# Shaping a minibinder for (d)CMP kinase

The target is a (d)CMP kinase from the FCB group of bacteria, possibly a single domain of the protein. The site spans several helices and loops, mixing nonpolar patches with exposed backbone and many charged side chains.

Target sequence: MCASSVITVSGLSGSGTTTVCELVAERSGFRYINAGAIFRTLAGEDGLSLAEFGQRAEADAGVDRRLDDRLAREAAEEKGGVILEGRLTGWMSIRYQQEALKVWLEADIEARAKRVAGREGQSPAEARLAIEQRERSEGIRYAANYGIDIRDLSPYDLVIDSVRHTPAELAQRILADRRLVAETDPTVQL

The starting binder has 91 residues: MSDRERILAYISIFEKLANLGLMDEMILLFESFAALLKKSGFLSPAEVKRLSDAYFVFKVAHLGGLQNDEDYDEAKREFKSILAEFRKALQ

Co-folded model of the target and the binder:
Amino acid sequence: MCASSVITVSGLSGSGTTTVCELVAERSGFRYINAGAIFRTLAGEDGLSLAEFGQRAEADAGVDRRLDDRLAREAAEEKGGVILEGRLTGWMSIRYQQEALKVWLEADIEARAKRVAGREGQSPAEARLAIEQRERSEGIRYAANYGIDIRDLSPYDLVIDSVRHTPAELAQRILADRRLVAETDPTVQL
Amino acid sequence: MSDRERILAYISIFEKLANLGLMDEMILLFESFAALLKKSGFLSPAEVKRLSDAYFVFKVAHLGGLQNDEDYDEAKREFKSILAEFRKALQ
């Protein structure tokens, strides 16, 4: 029996994870799931607006665990392969014992600030400050709720420089990795 | 200082805080801003709720609950867009 193909893609703000995930999904036919989509799904199942569910998440660390449980379940149930995008998806694949190709997109703060500044129409200095404030807040949350330091890259199978490569090149590197189980491979043709 | 002038000052403050990612400061100030908006009556309860909802989505995105840039960027833009609409309505 073949194991499902699971890819996790993580990186700090401005590292380009969404674009890479979209390209990998387009080229592989894998189902693309991000943590935000699951968060919205859980809010809807509880009959709450996204704002109301967000407020609950502040008061109850159990909301974060529900999100991670749901991501793990969606990945385990997917037959054709899945890409999970999120800051914690690589770490969670280990904790849920989900076999996955775990990818981290690496970019220095200056490159990330420039990329964010271009998207938001703000100066690189403003973007850098905003990134640093957000990363501090995320770090506090993840340490408190999970005991995880997201800058500890030891879980990742691939740490890829996203500054010196195009999103298309990054997607190709991920899909060419020999650890990837090809759930959508052409052997089905037989 | 009139309530209108106070609201415009808050809008300017929140625009700067959002651009700089200074969420702790926004948390300290938001309840006062929302209360002033409700008291003043310049904006409908639905409009005030719309801003409040956008603020809380931006807050959860900033604090790592959504885990990705696209959701953060959209939440930030939506919040700032509503502030800009309120500024135009009050000027």
């Amino acid at each position: 029996m073949c194991a499902s193909s699971v890819i996790t893609v993580s990186g700090l703000s401005g590292s380009g994870t969404t674009t890479v995930c979209e390209l990998v999904a387009e080229r592989s036919g894998f189902r693309y799931i991000n943590a935000g989509a699951i968060f919205r799904t859980l809010a809807g199942e509880d009959g709450l607006s996204l704002a109301e569910f967000g407020q609950r998440a502040e008061a109850d660390a159990g909301v974060d665990r529900r999100l991670d449980d749901r991501l793990a379940r969606e990945a385990a149930e997917e037959k054709g392969g899945v890409i999970l995008e999120g800051r914690l998806t690589g770490w969670m694949s280990i904790r849920y014992q989900q076999e996955a190709l775990k990818v981290w997109l690496e970019a220095d703060i200056e490159a990330r600030a420039k990329r964010v500044a271009g998207r938001e129409g703000q100066s690189p200095a403003e973007a850098r400050l905003a990134i640093e404030q957000r990363e501090r807040s995320e770090g506090i949350r993840y340490a408190a709720n999970y005991g995880i330091d997201i800058r500890d890259l030891s879980p990742y199978d691939l740490v890829i420089d996203s500054v010196r490569h195009t999103p298309a090149e990054l997607a190709q590197r991920i899909l060419a990795d020999r650890r990837l189980v090809a759930e959508t491979d052409p052997t089905v043709q037989l | 200082m009139s309530d209108r002038e106070r609201i415009l000052a808050y809008i300017s403050i929140f625009e700067k805080l959002a651009n700089l990612g200074l969420m702790d400061e926004m948390i300290l100030l938001f309840e006062s801003f929302a209360a002033l908006l409700k008291k003043s009556g310049f904006l409908s309860p639905a409009e005030v709720k719309r801003l409040s909802d956008a603020y809380f989505v931006f807050k959860v995105a900033h604090l790592g609950g959504l885990q990705n840039d696209e959701d953060y960027d959209e939440a930030k833009r939506e919040f700032k867009s509503i502030l800009a609409e309120f500024r135009k309505a009050l000027q």

It meets the target mainly through helix 3, helix 4 and the loop between them. The structures and binding effects described here are plausible, but all are computed rather than measured. Each variant is built from and compared with the parent sequence, the best design so far.

## L20V and F56K

What happens when L20V shortens a side chain in helix 1 and F56K adds a charge to helix 3? The pair is predicted to be harmless, with no real gain, and is not kept. Binder Val20 still rests against target Glu126 and Leu129, adding a backbone hydrogen bond to Ala130. Binder Lys56 retains the ring's contacts with target Ala51 and Gln55 and hydrogen-bonds to the latter.

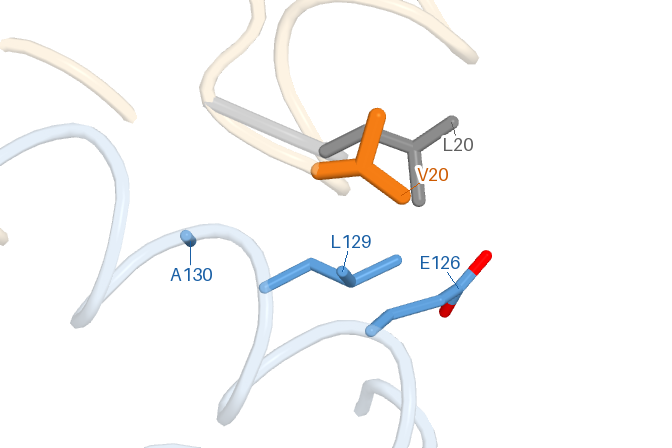
L20V beside target Glu126, Leu129 and Ala130, with the old side chain gray, the new one orange and target residues blue. These views use one predicted model apiece and draw its polar contacts as dashes; the text follows the consensus of the predictions, so the two can differ.

## A61K and D73R

How does the binder fare with positive charges from A61K in helix 3 and D73R in helix 4? The prediction is that they are very harmful, so both are dropped. Binder Ala61 grazes target Arg134 and Glu138, while binder Asp73 forms a salt bridge with target Arg119. Crowding or charge repulsion could be responsible, but the variant cannot be placed reliably on the target.

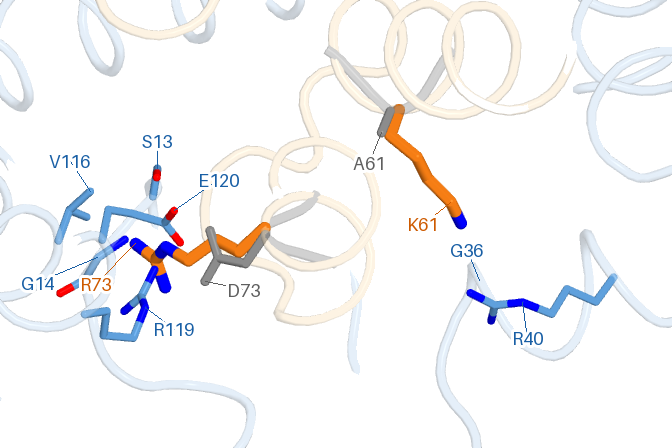
D73R and A61K overlaid on the parent's pose, with target residues including Ser13, Arg40, Arg119 and Glu120.

## K59Y and Y72T

Suppose helix 3 gains a tyrosine through K59Y, while helix 4 gives one up through Y72T: what follows? This variant is predicted to be severely harmful and is discarded. The edits remove the charge that pairs binder Lys59 with target Glu58 and the ring that binder Tyr72 lays against target Arg134. With no dependable model of the complex, either loss might matter.

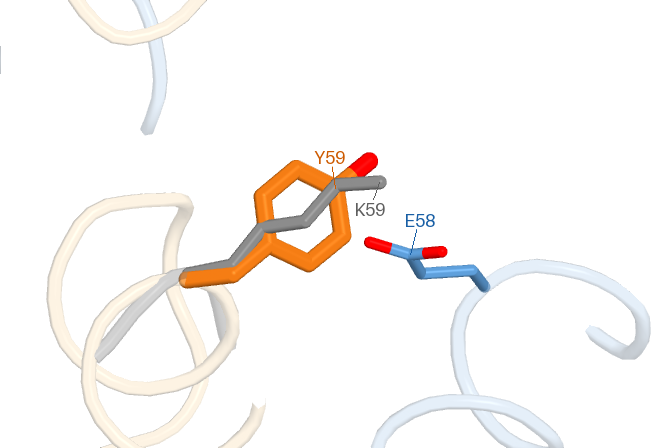
K59Y overlaid on the parent's pose, beside target Glu58.

## D24P and Y72I

What about D24P in helix 2 with Y72I? These too are predicted to be very harmful, and the parent sequence stands. Proline cannot reproduce the salt bridge from binder Asp24 to target Arg136 and may distort the helix. Isoleucine offers target Arg134 no aromatic face. Both explanations are tentative, since the variant's position on the target is uncertain.

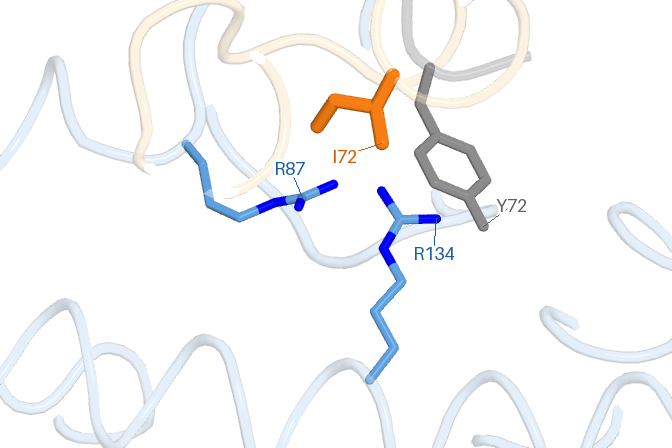
Y72I with target Arg87 and Arg134.

## Q67W and N68H

How does the loop after helix 3 respond to rings from Q67W and N68H? The predicted effect is strongly harmful, and neither edit is kept. Binder Gln67 nestles among target Ala35, Gly86, Arg87 and Leu88, hydrogen-bonding to the backbone of the last two. The backbone of binder Asn68 bonds to target Arg134. Bulkier residues may not fit here, though no trustworthy structure emerges to show it.

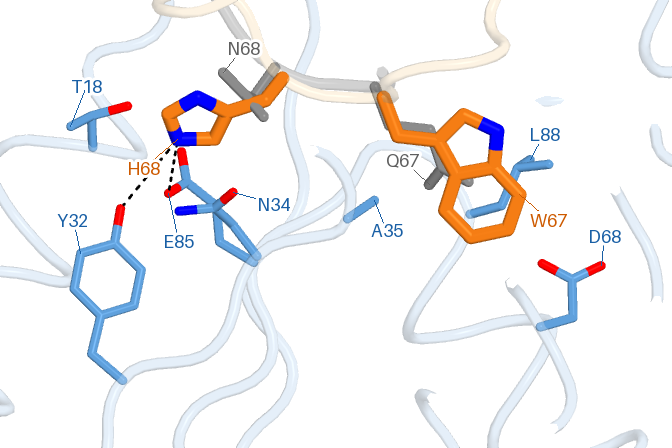
Q67W and N68H among target residues including Asn34, Ala35, Glu85 and Leu88.

## H62D

What does an acid do in helix 3, through H62D? It is predicted to be harmful, so histidine stays. Binder His62 lies against target Gln133 and Arg134 and hydrogen-bonds to Ser137. Aspartate only brushes target Arg134, Ser137 and Glu138, and binder Leu20 loses contact with target Glu126. The acid is probably too short to fill the space, and target Glu138 may repel it.

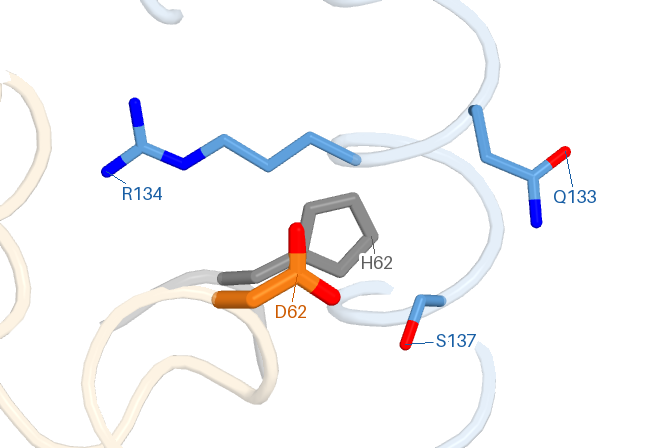
H62D beside target Gln133, Arg134 and Ser137.

## L63Q

And if L63Q makes the next position polar? This edit is predicted to be very helpful and enters the parent sequence. Binder Leu63 makes a backbone hydrogen bond to target Arg141, whereas glutamine only skims target Glu58, Ser137, Glu138 and Arg141. Binder Lys59 also loses its packing against target Glu58, and binder His62 its hydrogen bond to target Ser137. The contacts therefore do not explain the gain. A polar side chain may simply suit these charged surroundings better.

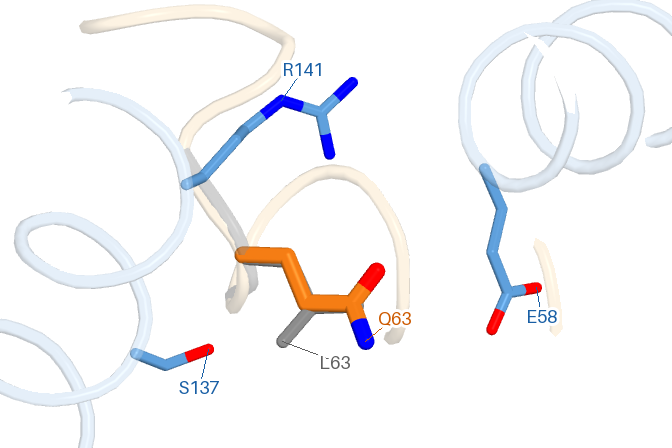
L63Q with target Glu58, Ser137 and Arg141.

## F42L and G65Y

What comes of two loop edits, F42L and G65Y? Together they are predicted to be helpful, and both are carried forward. Binder Gly65 scarcely reaches the target, but tyrosine settles against target Phe39, Ala57, Glu58 and Arg141. Hydrogen bonds also return from binder His62 to target Ser137 and from the binder's Gln63 backbone to target Arg141. Binder position 42 has no lasting contact either way, so filling space with the ring is the likelier cause, although neither edit is tested alone.

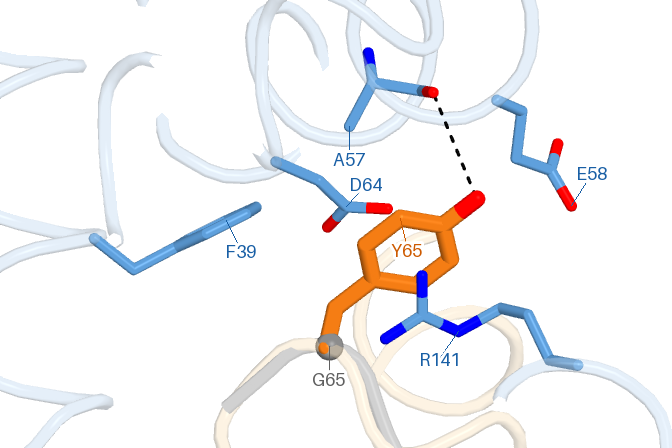
G65Y among target Phe39, Ala57, Glu58, Asp64 and Arg141.

## L20F and Y65F

What if phenylalanine takes two positions, through L20F and Y65F? The variant is predicted to be harmless but no better, and is set aside. Binder Phe20 touches target Glu126 and Leu129, as leucine does. Binder Phe65 keeps the tyrosine's neighbors and adds target Asp64, suggesting that the hydroxyl is dispensable.

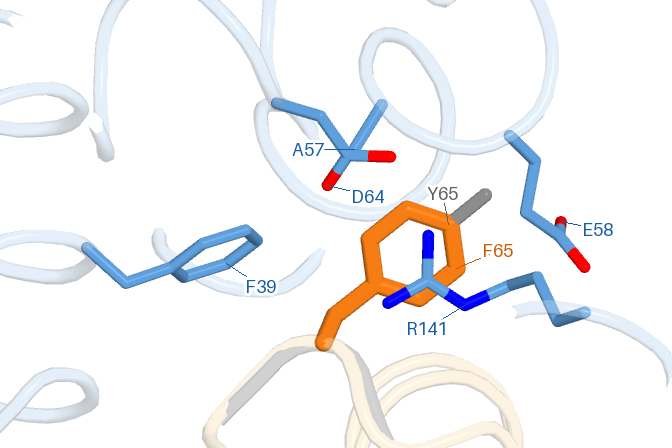
Y65F with target Phe39, Ala57, Glu58, Asp64 and Arg141.

## F56Q and Y65L

How does replacing two rings, with F56Q and Y65L, turn out? In the prediction it is harmless, leaving the parent sequence unchanged. Binder Gln56 keeps target Gln55, adds Ala51 and Gly54, and hydrogen-bonds to Glu58. Binder Leu65 holds target Phe39 and Ala57 but trades Glu58 and Arg141 for Leu67. Nearby backbone hydrogen bonds to target Arg141 and Gly36 disappear, so gains and losses may cancel.

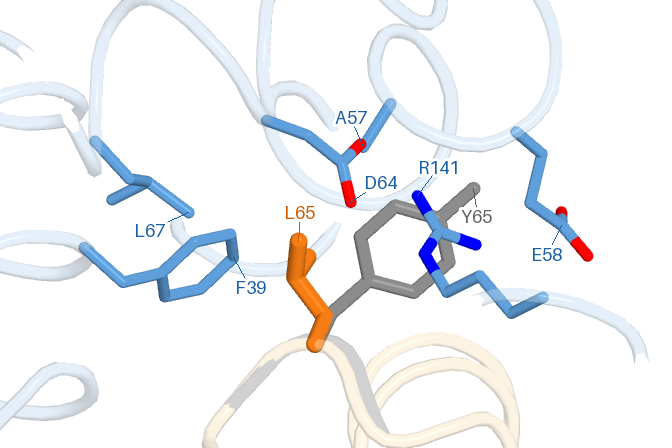
Y65L among target residues including Phe39, Ala57, Leu67 and Arg141.

## D73L

What does removing a charge from helix 4 with D73L do? The edit is predicted to be harmless, with too little change to keep. Binder Asp73 pairs with target Arg119 but sits near the like-charged Glu120. Leucine leans on that glutamate, while binder Glu70 and Arg77 form salt bridges with target Arg119 and Glu120, respectively. These neighbors appear to compensate.

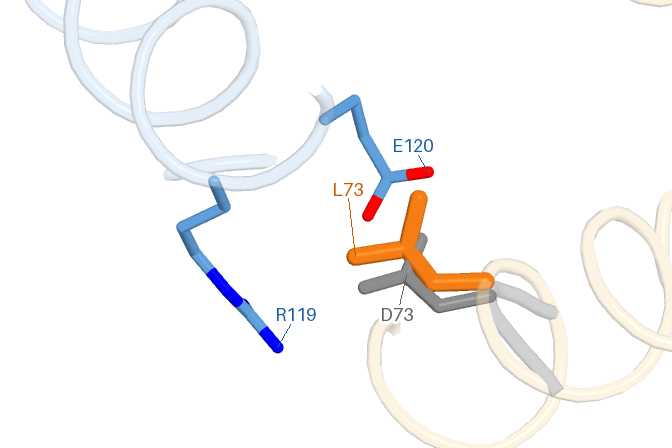
D73L beside target Arg119 and Glu120.

## L20M and Q67L

Where do L20M and Q67L take the design? They are predicted to be very harmful and are rejected. Binder Met20 keeps target Leu129, loses Glu126 and gains a backbone bond to Ala130. Binder Leu67 still touches target Ala35 and Gly86 but loses the hydrogen bonds to Arg87 and Leu88, and bonds elsewhere to target Ser137 and Tyr142 also vanish. Because binder position 20 accepts other substitutions, suspicion falls on Q67L: a hydrocarbon cannot satisfy backbone groups as an amide can.

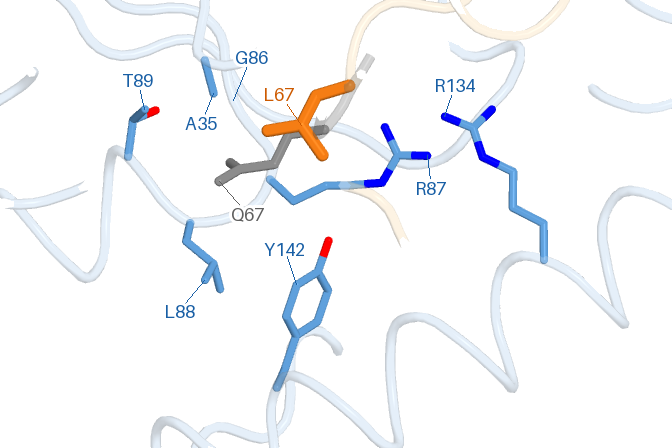
Q67L among target residues including Ala35, Gly86, Arg87 and Leu88.

## Q63S and D69N

What results from shortening one side chain with Q63S and neutralizing another, in helix 4, with D69N? The combination is predicted to be harmless, and the parent sequence remains. Binder Gln63, which by now hydrogen-bonds to target Glu58, gives way to a serine that bonds to target Ser137. Binder Asn69 replaces the salt bridges to target Arg87 and Arg134 with hydrogen bonds and loses the bond to Gly14. New links from binder Asn68 to target Asn34 and binder Arg77 to target Glu120 may offset any cost.

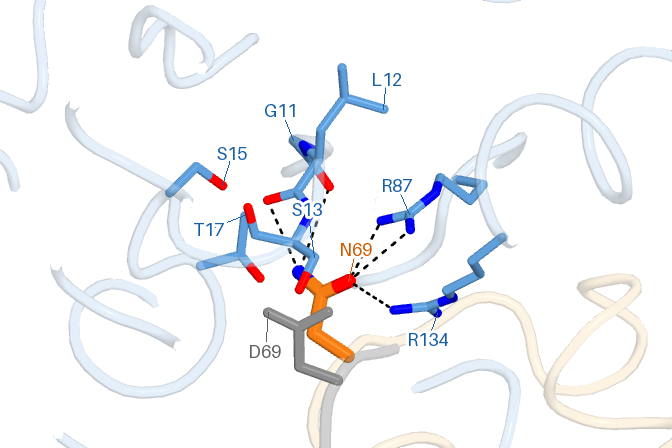
D69N with target residues including Ser13, Arg87 and Arg134.

## Y72L

How does Y72L fare on its own? It is predicted to be harmful, so tyrosine is retained. Both side chains contact target Arg134, and binder Asp69 even gains a hydrogen bond to target Ser13, so the contacts alone give no explanation. A flat aromatic ring may suit arginine better, which also fits the paired variants containing Y72T and Y72I.

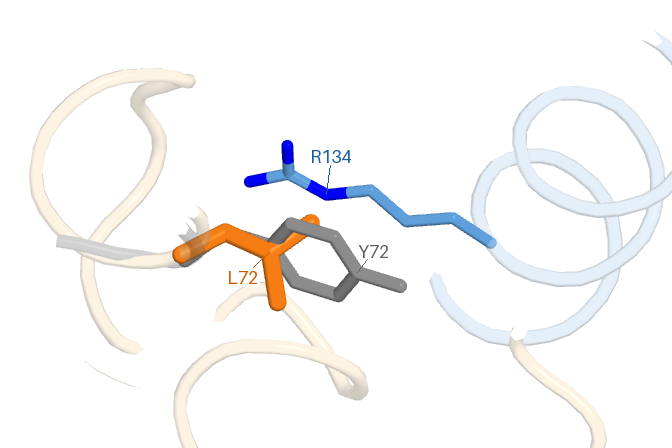
Y72L beside target Arg134.

## F56Q and L66F

What happens when F56Q is paired with the loop edit L66F? The pair is predicted to be helpful, and both edits are adopted. Binder Phe66 preserves leucine's contacts with target Gly36 and Phe39, including the backbone bond to Gly36, and also reaches Leu50. Binder Gln56 adds contact with target Ala51 and a hydrogen bond to Glu58, though binder Tyr65 loses touch with that glutamate. Fuller coverage of the nonpolar patch and the new bond may both contribute.

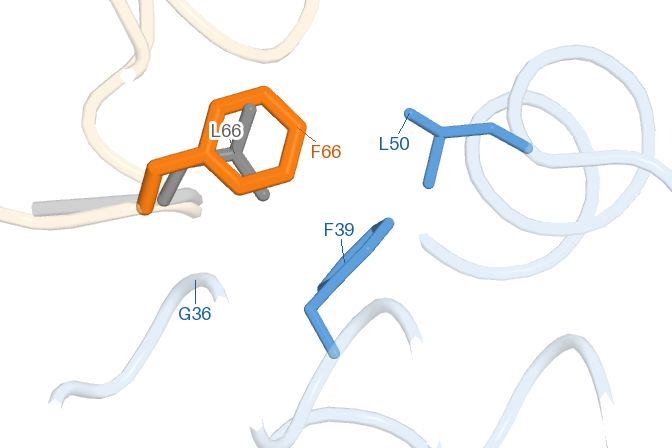
L66F with target Gly36, Phe39 and Leu50.

## What this target wants from a binder

The best design carries F42L, F56Q, L63Q, G65Y and L66F. It is predicted to be far better than the start, and its interface is modelled with confidence.

Its sequence is: MSDRERILAYISIFEKLANLGLMDEMILLFESFAALLKKSGLLSPAEVKRLSDAYQVFKVAHQGYFQNDEDYDEAKREFKSILAEFRKALQ

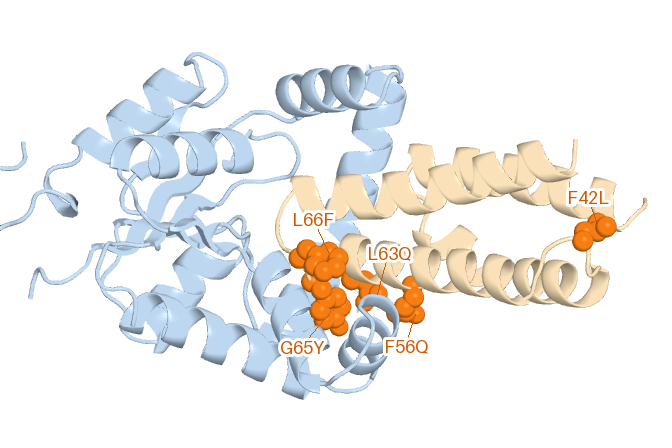
The whole final complex, with the target pale blue, the binder pale orange and side chains that differ from the start as orange spheres.

The predictions favor an interface centered on the binder's loop between helices 3 and 4. Large side chains at binder positions 65 and 66 cover the patch around target Phe39, with tyrosine, phenylalanine or leucine accepted at 65 and phenylalanine at 66 in the best design. Beside them, binder Gln67 supplies an amide for the backbone of target Arg87 and Leu88.

On the flanking helices, the predictions favor a polar residue at binder position 63, with binder His62 and Tyr72 against target Arg134. Binder position 69 accepts an acid or an amide facing the target's arginines, while positions 20, 56 and 73 are more forgiving.

They argue against aspartate at binder position 62, leucine at 63, hydrophobic replacements at 67 and loss of the ring at 72. A61K, D73R, K59Y, D24P and N68H also deserve caution, although, like the edits at 67, their predicted harm is seen only in pairs.